# Minibinder mutations against acetolactate synthase isozyme 1 small subunit

Target, acetolactate synthase isozyme 1 small subunit: MQKQHDNVILELTVRNHPGVMTHVCGLFARRAFNVEGILCLPIQGSEHSRIWLLVNDDQRLEQMMAQIDKLEDVTNVARNQSDPTMFNKIAVFFE

Starting minibinder: GYTEEEILEAIEKKLRKLEKKIRKKKPSVFVLRIEFDGKPLKLVIRKPNGSGSALTYAALFLAAESDEEAVIVEQ

Co-folded model of the target and the binder:
Amino acid sequence: MQKQHDNVILELTVRNHPGVMTHVCGLFARRAFNVEGILCLPIQGSEHSRIWLLVNDDQRLEQMMAQIDKLEDVTNVARNQSDPTMFNKIAVFFE
Amino acid sequence: GYTEEEILEAIEKKLRKLEKKIRKKKPSVFVLRIEFDGKPLKLVIRKPNGSGSALTYAALFLAAESDEEAVIVEQ
Repeated sequence: MQKQHDNVILELTVRNHPGVMTHVCGLFARRAFNVEGILCLPIQGSEHSRIWLLVNDDQRLEQMMAQIDKLEDVTNVARNQSDPTMFNKIAVFFE
Repeated sequence: GYTEEEILEAIEKKLRKLEKKIRKKKPSVFVLRIEFDGKPLKLVIRKPNGSGSALTYAALFLAAESDEEAVIVEQ
């Protein structure tokens, strides 16, 4: 009976190549693992972008992170580096 | 670089301008692309009770790579 507050943020660093987000989202789709929110911003002065993924804290998450890390264009994957309330403030507009 | 607070403030500013439309349409998925200090900031948000799959998100994210500033997906 857990609510949206059981969510976790994954922070990815990715190369600015076409199709990167499709590949990332494809991993989640193949496992029927929903993504509740995505934020993407190019890193200043870099060929990389930062992606924040809002996902449920699911027992498969560690395995998912390992799969994301294997993608050619993903150079880093980390969890719990961002304040989860970041997306909560945005979600207020969609309640 | 930018702080999370600066990023959130930029997003909130744009969402306030669209708030009436968002609350009227009650989208299941919302895609927003804004210019933030000369760079594209992209946001995809799924309504908490939405039933979309991650495949749906991939398709919508690809649409958000277009030149459109905002895409509202009703359920």

Every structure and outcome here came from computational prediction, not laboratory measurement.

## Step 1: isoleucine 11 to threonine, proline 40 to threonine

Against the target, these mutations made for a far worse predicted binder than the starting design, which remained the incumbent. Ile11, in the first helix, had rested against target Leu39 and Ile90, and Pro40, in the second strand, against target Pro42. The variant could not be placed reliably, and either polar replacement might have been responsible.

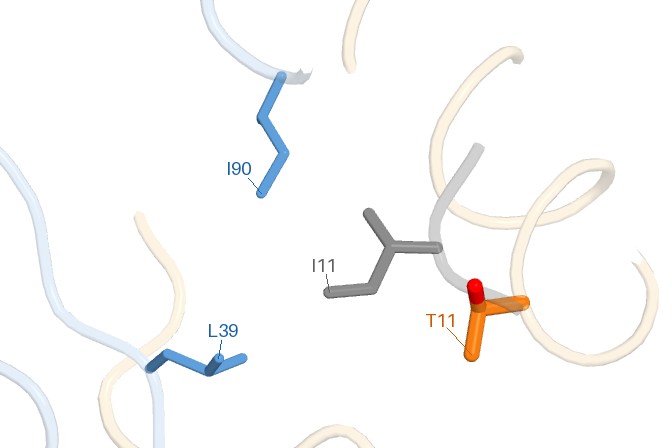
Isoleucine 11 to threonine, overlaid on the earlier pose near Leu39 and Ile90, with the old side chain gray, the new one orange and target residues blue. These views use one predicted model apiece and draw its polar contacts as dashes; only those that persist from model to model count as bonds in the text.

## Step 2: phenylalanine 30 to tyrosine

With phenylalanine 30 to tyrosine, the binder was predicted to grip far worse, and the incumbent stayed. Phe30, in the first strand, had touched target Phe94, whereas the variant had no dependable pose. The added hydroxyl may have been too polar or bulky for this spot.

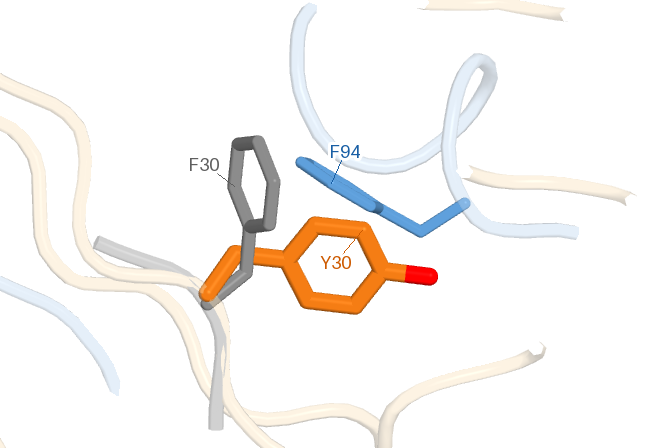
Phenylalanine 30 to tyrosine beside target Phe94.

## Step 3: leucine 15 to aspartate

When leucine 15 to aspartate was applied, modelled binding weakened greatly, so it was dropped. Leu15, in the first helix, had nestled against target Ile90, Phe93 and Phe94. No convincing complex emerged, probably because burying a carboxylate among hydrophobic side chains is costly.

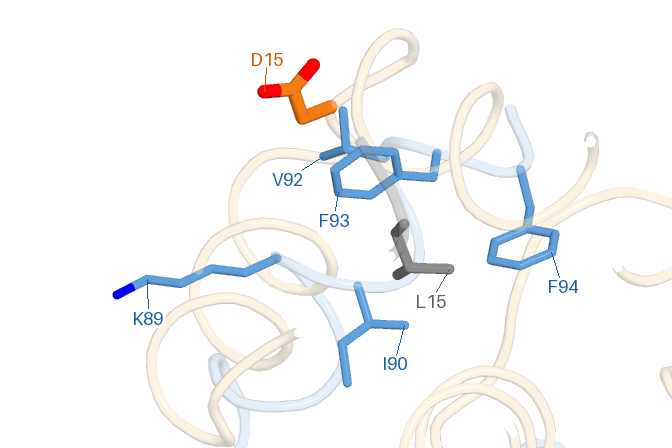
Leucine 15 to aspartate, overlaid on the earlier pose near target Ile90, Phe93 and Phe94.

## Step 4: glutamate 12 to leucine, phenylalanine 61 to tyrosine

In the predictions, this pair appeared to boost binding, and the variant became the incumbent. Glu12 had only grazed target Lys89 and Phe93, while Leu12 settled against target Ile90 and Phe93, plausibly extending the first helix's hydrophobic face. In the second helix, Phe61 had met target Met21 and Ile38; Tyr61 met Met21, Thr22 and Cys25. Neither mutation was tested alone.

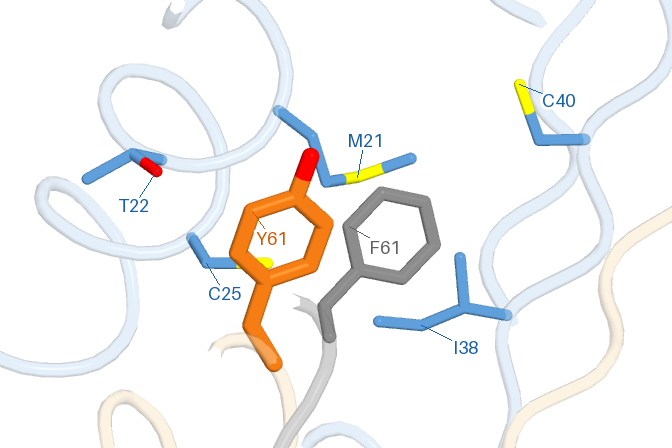
Phenylalanine 61 to tyrosine with target Met21, Thr22, Cys25, Ile38 and Cys40.

## Step 5: isoleucine 11 to glutamine, leucine 15 to phenylalanine, phenylalanine 30 to asparagine

In this variant, the binder's predicted hold was far weaker, and the incumbent stood. The original residues had together covered target Leu39, Ile90, Phe93 and Phe94, and the variant's placement was uncertain. Polar amides at 11 and 30, or a bulkier ring at 15, could have disturbed that hydrophobic fit.

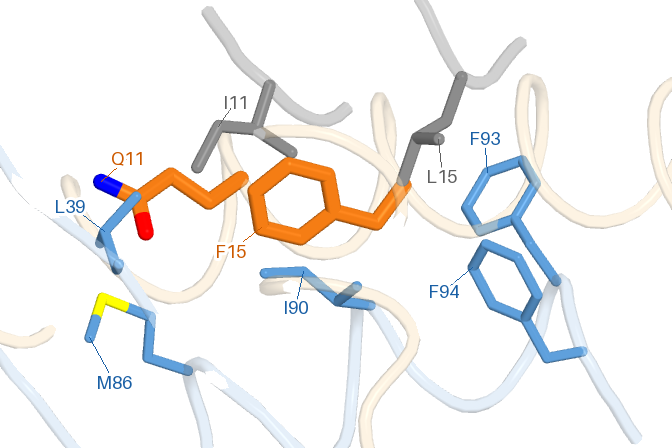
Isoleucine 11 to glutamine and leucine 15 to phenylalanine, overlaid on the earlier pose near target Leu39, Ile90, Phe93 and Phe94.

## Step 6: isoleucine 11 to threonine, lysine 20 to arginine, proline 40 to threonine

Within the binder, these changes sharply decreased predicted affinity and were discarded. Again no trustworthy pose emerged. Lys20 had made no steady target contact, so suspicion fell on the threonines repeated from step 1, which replaced the partners of target Leu39, Ile90 and Pro42.

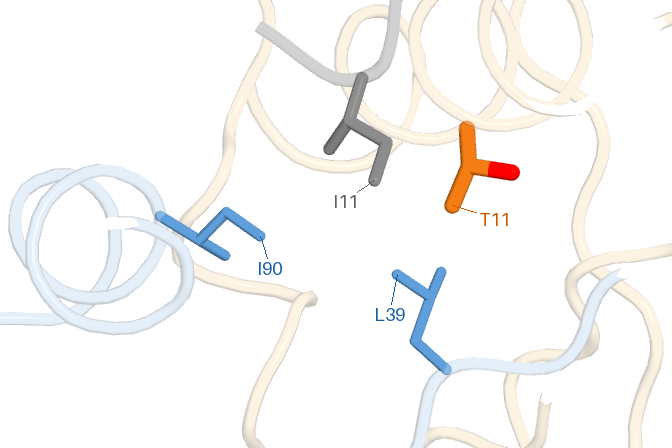
Isoleucine 11 to threonine, overlaid on the earlier pose near target Leu39 and Ile90.

## Step 7: arginine 23 to isoleucine, proline 27 to valine, alanine 54 to tryptophan

These mutations made for a far worse predicted binder and were not kept. Arg23, in the first helix, had hydrogen-bonded to the backbone of target Val92 and touched Phe93, and the loop residue Pro27 had touched target Phe94. Neither replacement held a steady contact. Unlike Ala54, Trp54 reached target Ala29, Arg30 and Ala32, apparently without compensating.

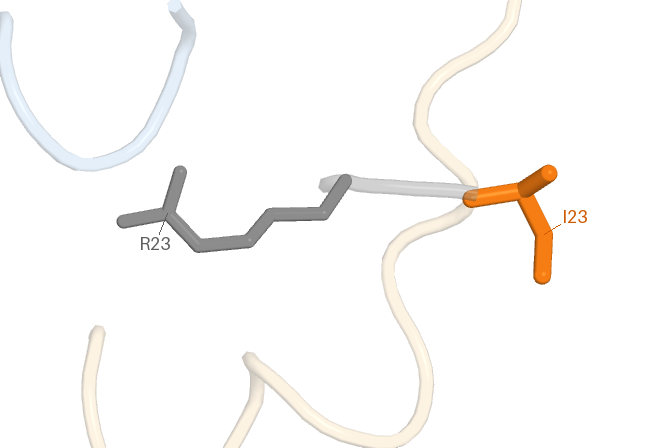
Arginine 23 to isoleucine, with the old binder overlaid on the new pose and no target residue close enough to draw.

## Step 8: arginine 23 to histidine, leucine 41 to methionine

With this pair, the binder was expected to grip worse, and the incumbent remained. Met41, in the second strand, kept leucine's contacts with target Leu39 and Leu41. His23 only brushed target Phe93 and lacked the Val92 hydrogen bond, suggesting that arginine's reach mattered, though neither mutation was isolated.

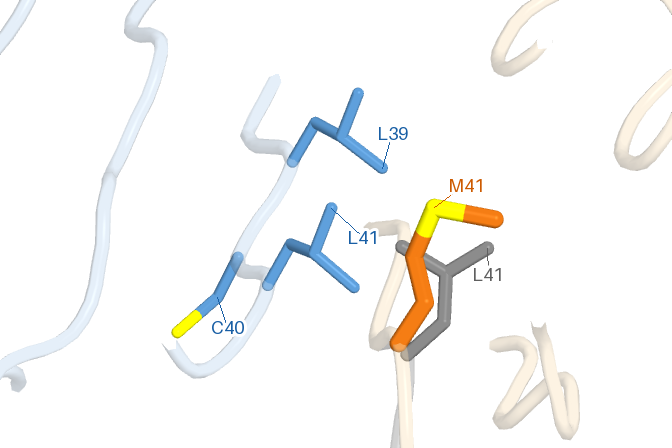
Leucine 41 to methionine with target Leu39, Cys40 and Leu41.

## Step 9: leucine 8 to alanine, glutamate 19 to lysine

When these first-helix mutations were applied, modelled binding weakened greatly, and both were dropped. Leu8 had spanned target Met86, Lys89 and Ile90, but the smaller Ala8 reached only Met86. Lys19 lost glutamate's contact with target Phe93, as did the binder's Arg23. Thinner coverage of this target helix probably outweighed gains elsewhere.

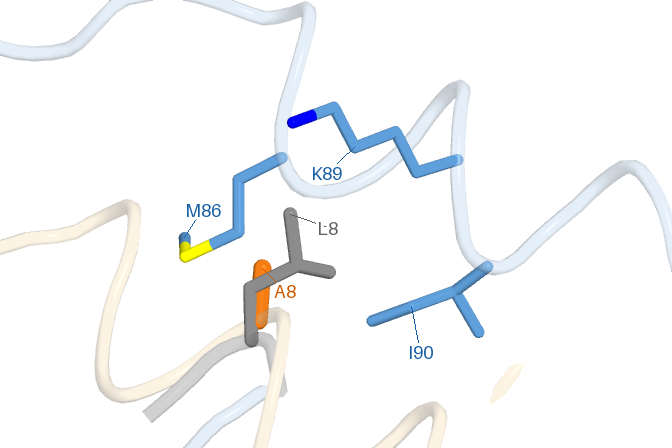
Leucine 8 to alanine with target Met86, Lys89 and Ile90.

## Step 10: glutamate 19 to histidine, leucine 43 to isoleucine, lysine 47 to aspartate

In the predictions, this trio appeared to compromise binding severely and was discarded. His19 still touched target Phe93. In the second strand, Ile43 kept target Leu39 but lost Ile90, perhaps through its different branching. The loop residue Asp47 gave up lysine's contact with target Phe94 and skimmed the like-charged Glu36. The binder's Arg23 also lost its hydrogen bond.

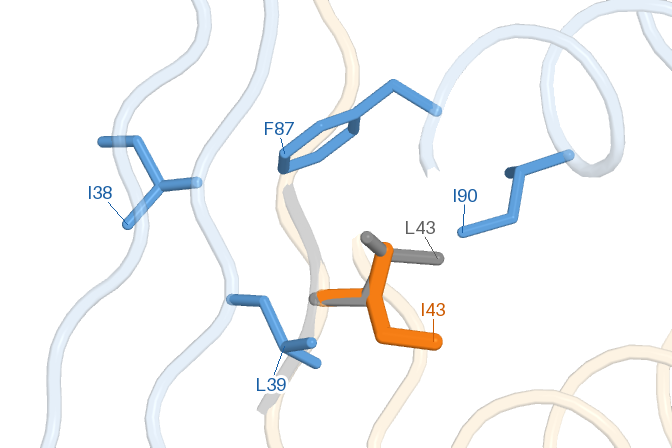
Leucine 43 to isoleucine with target Ile38, Leu39, Phe87 and Ile90.

## Step 11: phenylalanine 36 to tyrosine

In the phenylalanine 36 to tyrosine variant, the predicted hold was weaker, so the incumbent stayed. Phe36, in the first strand, had leaned on target Leu41, while Tyr36 had no steady partner. The hydroxyl may have drawn the ring away from that nonpolar side chain.

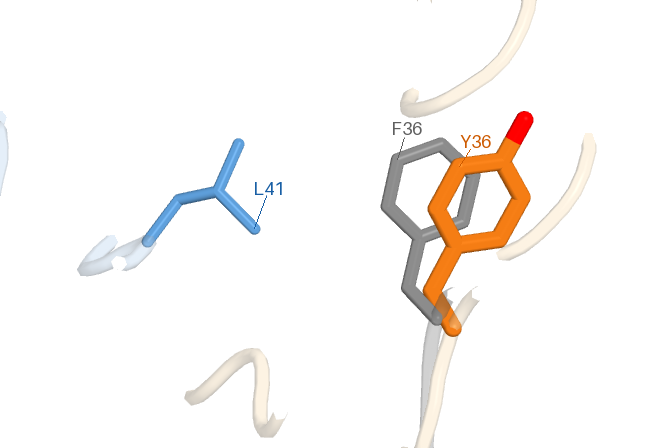
Phenylalanine 36 to tyrosine beside target Leu41.

## Step 12: isoleucine 45 to methionine, arginine 46 to lysine, lysine 47 to arginine

These changes increased the binder's predicted affinity and gave a new incumbent. In the second strand, Met45 kept isoleucine's contacts with target Phe87, Ile90 and Phe94 and added Ala91, plausibly through its longer, flexible chain. Lys46 retained the backbone hydrogen bond to target Glu36 and added a salt bridge that the previous incumbent lacked. Arg47 hydrogen-bonded to the backbone of target Phe94, which Lys47 had simply touched. Credit could not be divided among them.

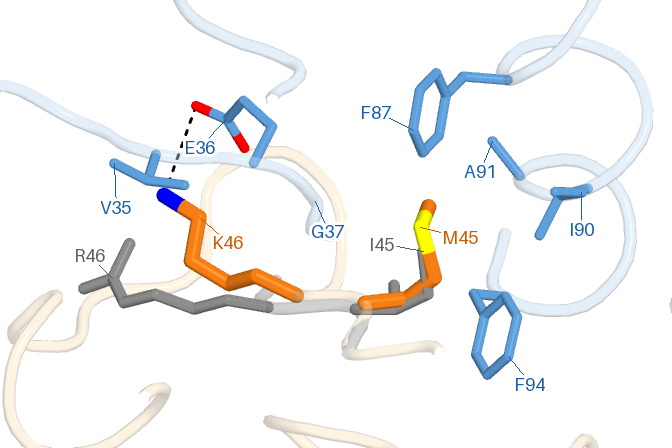
Isoleucine 45 to methionine and arginine 46 to lysine near target Glu36, Phe87, Ile90, Ala91 and Phe94.

## Step 13: lysine 42 to tyrosine

Against the target, lysine 42 to tyrosine made for a worse predicted binder and was dropped. Both residues formed the same strand-pairing backbone hydrogen bond with target Cys40. The binder's Glu4 lost a hydrogen bond to target Trp52, but the local contacts did not explain the result.

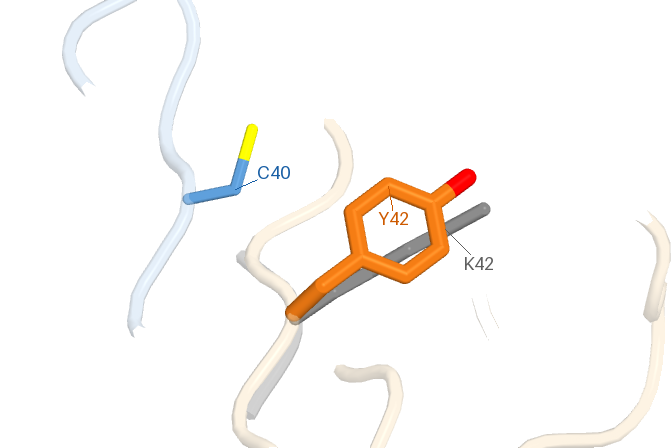
Lysine 42 to tyrosine beside target Cys40.

## Step 14: leucine 12 to proline

With leucine 12 to proline, the binder was predicted to grip far worse, and leucine stayed. Leu12 had pressed against target Ile90 and Phe93, whereas Pro12 scarcely reached Lys89 and Phe93. Proline probably distorted the first helix too, since the binder's Ile7 and Leu8 lost target Trp52 and Ile90, respectively.

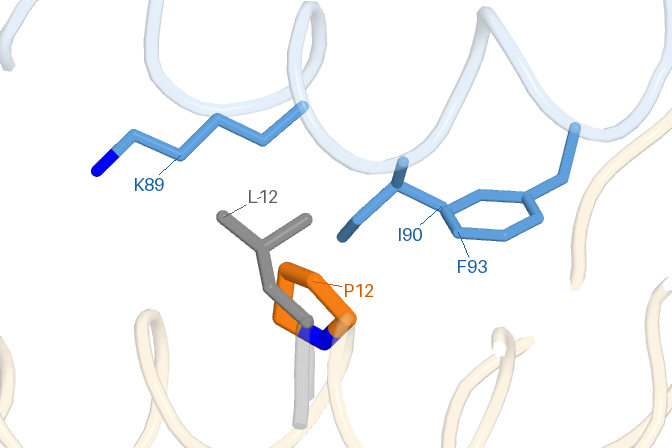
Leucine 12 to proline with target Lys89, Ile90 and Phe93.

## Step 15: phenylalanine 30 to alanine

When phenylalanine 30 to alanine was applied, modelled binding strengthened, and the variant became the incumbent. Ala30 still touched target Phe94, and the binder's Leu15 regained contact with that ring. Removing bulk may have let Phe94 sit more snugly. Alongside the tyrosine and asparagine variants, this suggested a preference for something small and nonpolar.

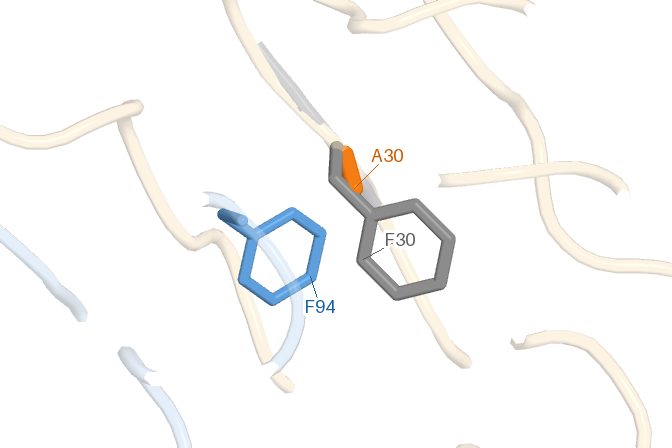
Phenylalanine 30 to alanine beside target Phe94.

## Step 16: lysine 21 to isoleucine, tyrosine 61 to histidine

In the predictions, this pair appeared to compromise binding and was not kept. Position 21 made no steady target contact either way. Tyr61 had lain against target Met21 and Cys40, but His61 only grazed Thr22, and the binder's Ala54 lost target Cys25 and Ala29. The smaller, more polar ring may have anchored the second helix less well.

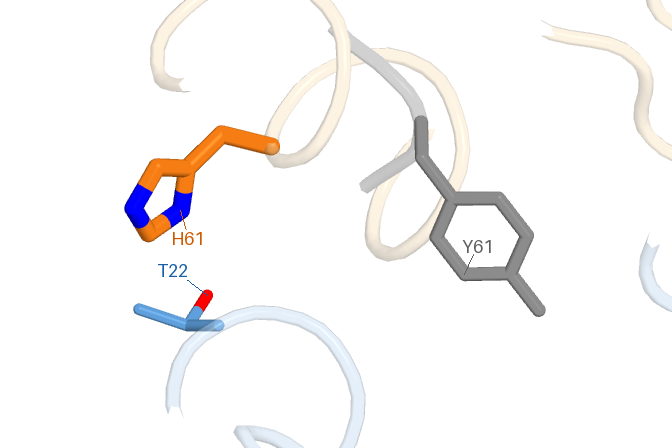
Tyrosine 61 to histidine near target Thr22, with the old binder overlaid on the new pose.

## Step 17: alanine 54 to leucine

In the alanine 54 to leucine variant, the predicted hold was weaker, and alanine stayed. Ala54 had fitted against target Cys25, Ala29 and Val35; Leu54 kept only Ala29. The binder's Leu55 and Ala58 also lost contacts, suggesting that extra bulk pushed the second helix away, consistent with the tryptophan variant's outcome in step 7.

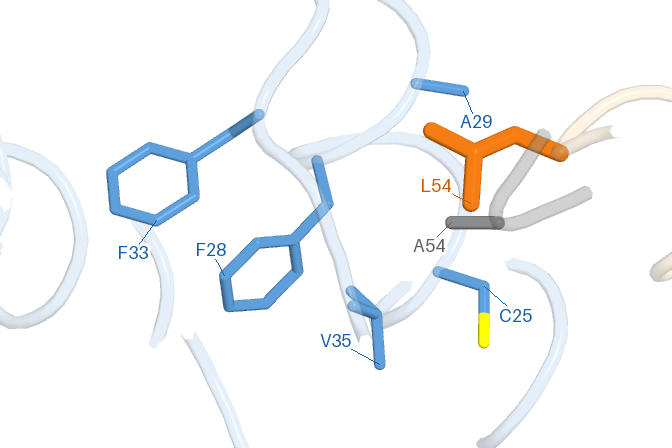
Alanine 54 to leucine near target Cys25, Ala29 and Val35.

## Step 18: isoleucine 22 to arginine, methionine 45 to glutamine, leucine 62 to tyrosine

These changes sharply decreased the binder's predicted affinity and were discarded. Arg22 lost isoleucine's contact with target Phe94. Gln45 hydrogen-bonded to the backbone of target Phe87 and kept Ile90 and Phe94, but lost methionine's packing against Phe87 and Ala91. Tyr62 lost leucine's faint contact with target Thr22. Added polarity around Phe94 was a plausible cause.

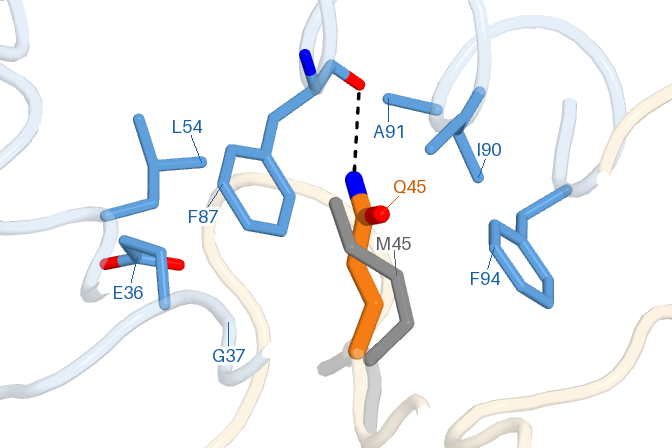
Methionine 45 to glutamine near target Phe87, Ile90, Ala91 and Phe94.

## The final design

The best design was the incumbent from step 15: GYTEEEILEAILKKLRKLEKKIRKKKPSVAVLRIEFDGKPLKLVMKRPNGSGSALTYAALYLAAESDEEAVIVEQ

It carried Leu12, Ala30, Met45, Lys46, Arg47 and Tyr61. It was predicted to bind far better than the starting design, with a confidently modelled interface.

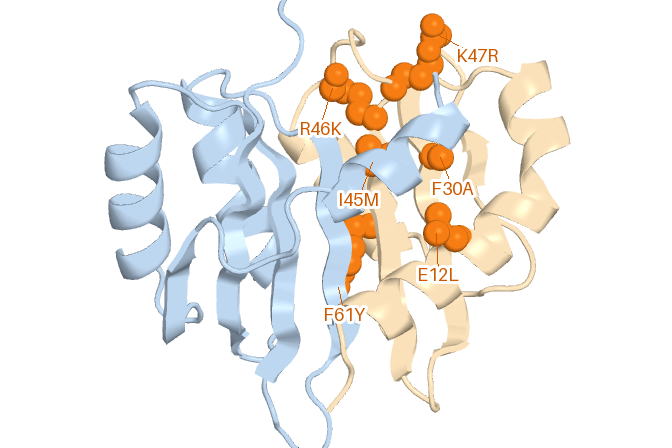
The final complex, with the target pale blue, the binder pale orange and side chains that differ from the start as orange spheres.

## What the predictions favored

The predictions favored hydrophobic coverage of target Leu39, Ile90, Phe93 and Phe94, supplied by aliphatic binder residues at 8, 11, 12, 15, 22, 43 and 45, with a small alanine at 30. The binder's second strand paired with the backbone of target Glu36, Ile38 and Cys40, while binder Phe36 covered target Leu41. The second helix did best with alanine at 54, facing target Cys25 and Ala29, and tyrosine at 61, facing target Met21.

The favored polar contacts joined binder Glu4 to target Trp52 and Ser82, binder Arg23 to the target's Val92 backbone, and binder Lys46 to target Glu36.

Single mutations argued against charge at 15, proline at 12, tyrosine at 30, 36 or 42, and bulk at 54. Combined mutations argued, less certainly, against polar residues at 11, 22 and 45, shortening Leu8 or replacing Arg23.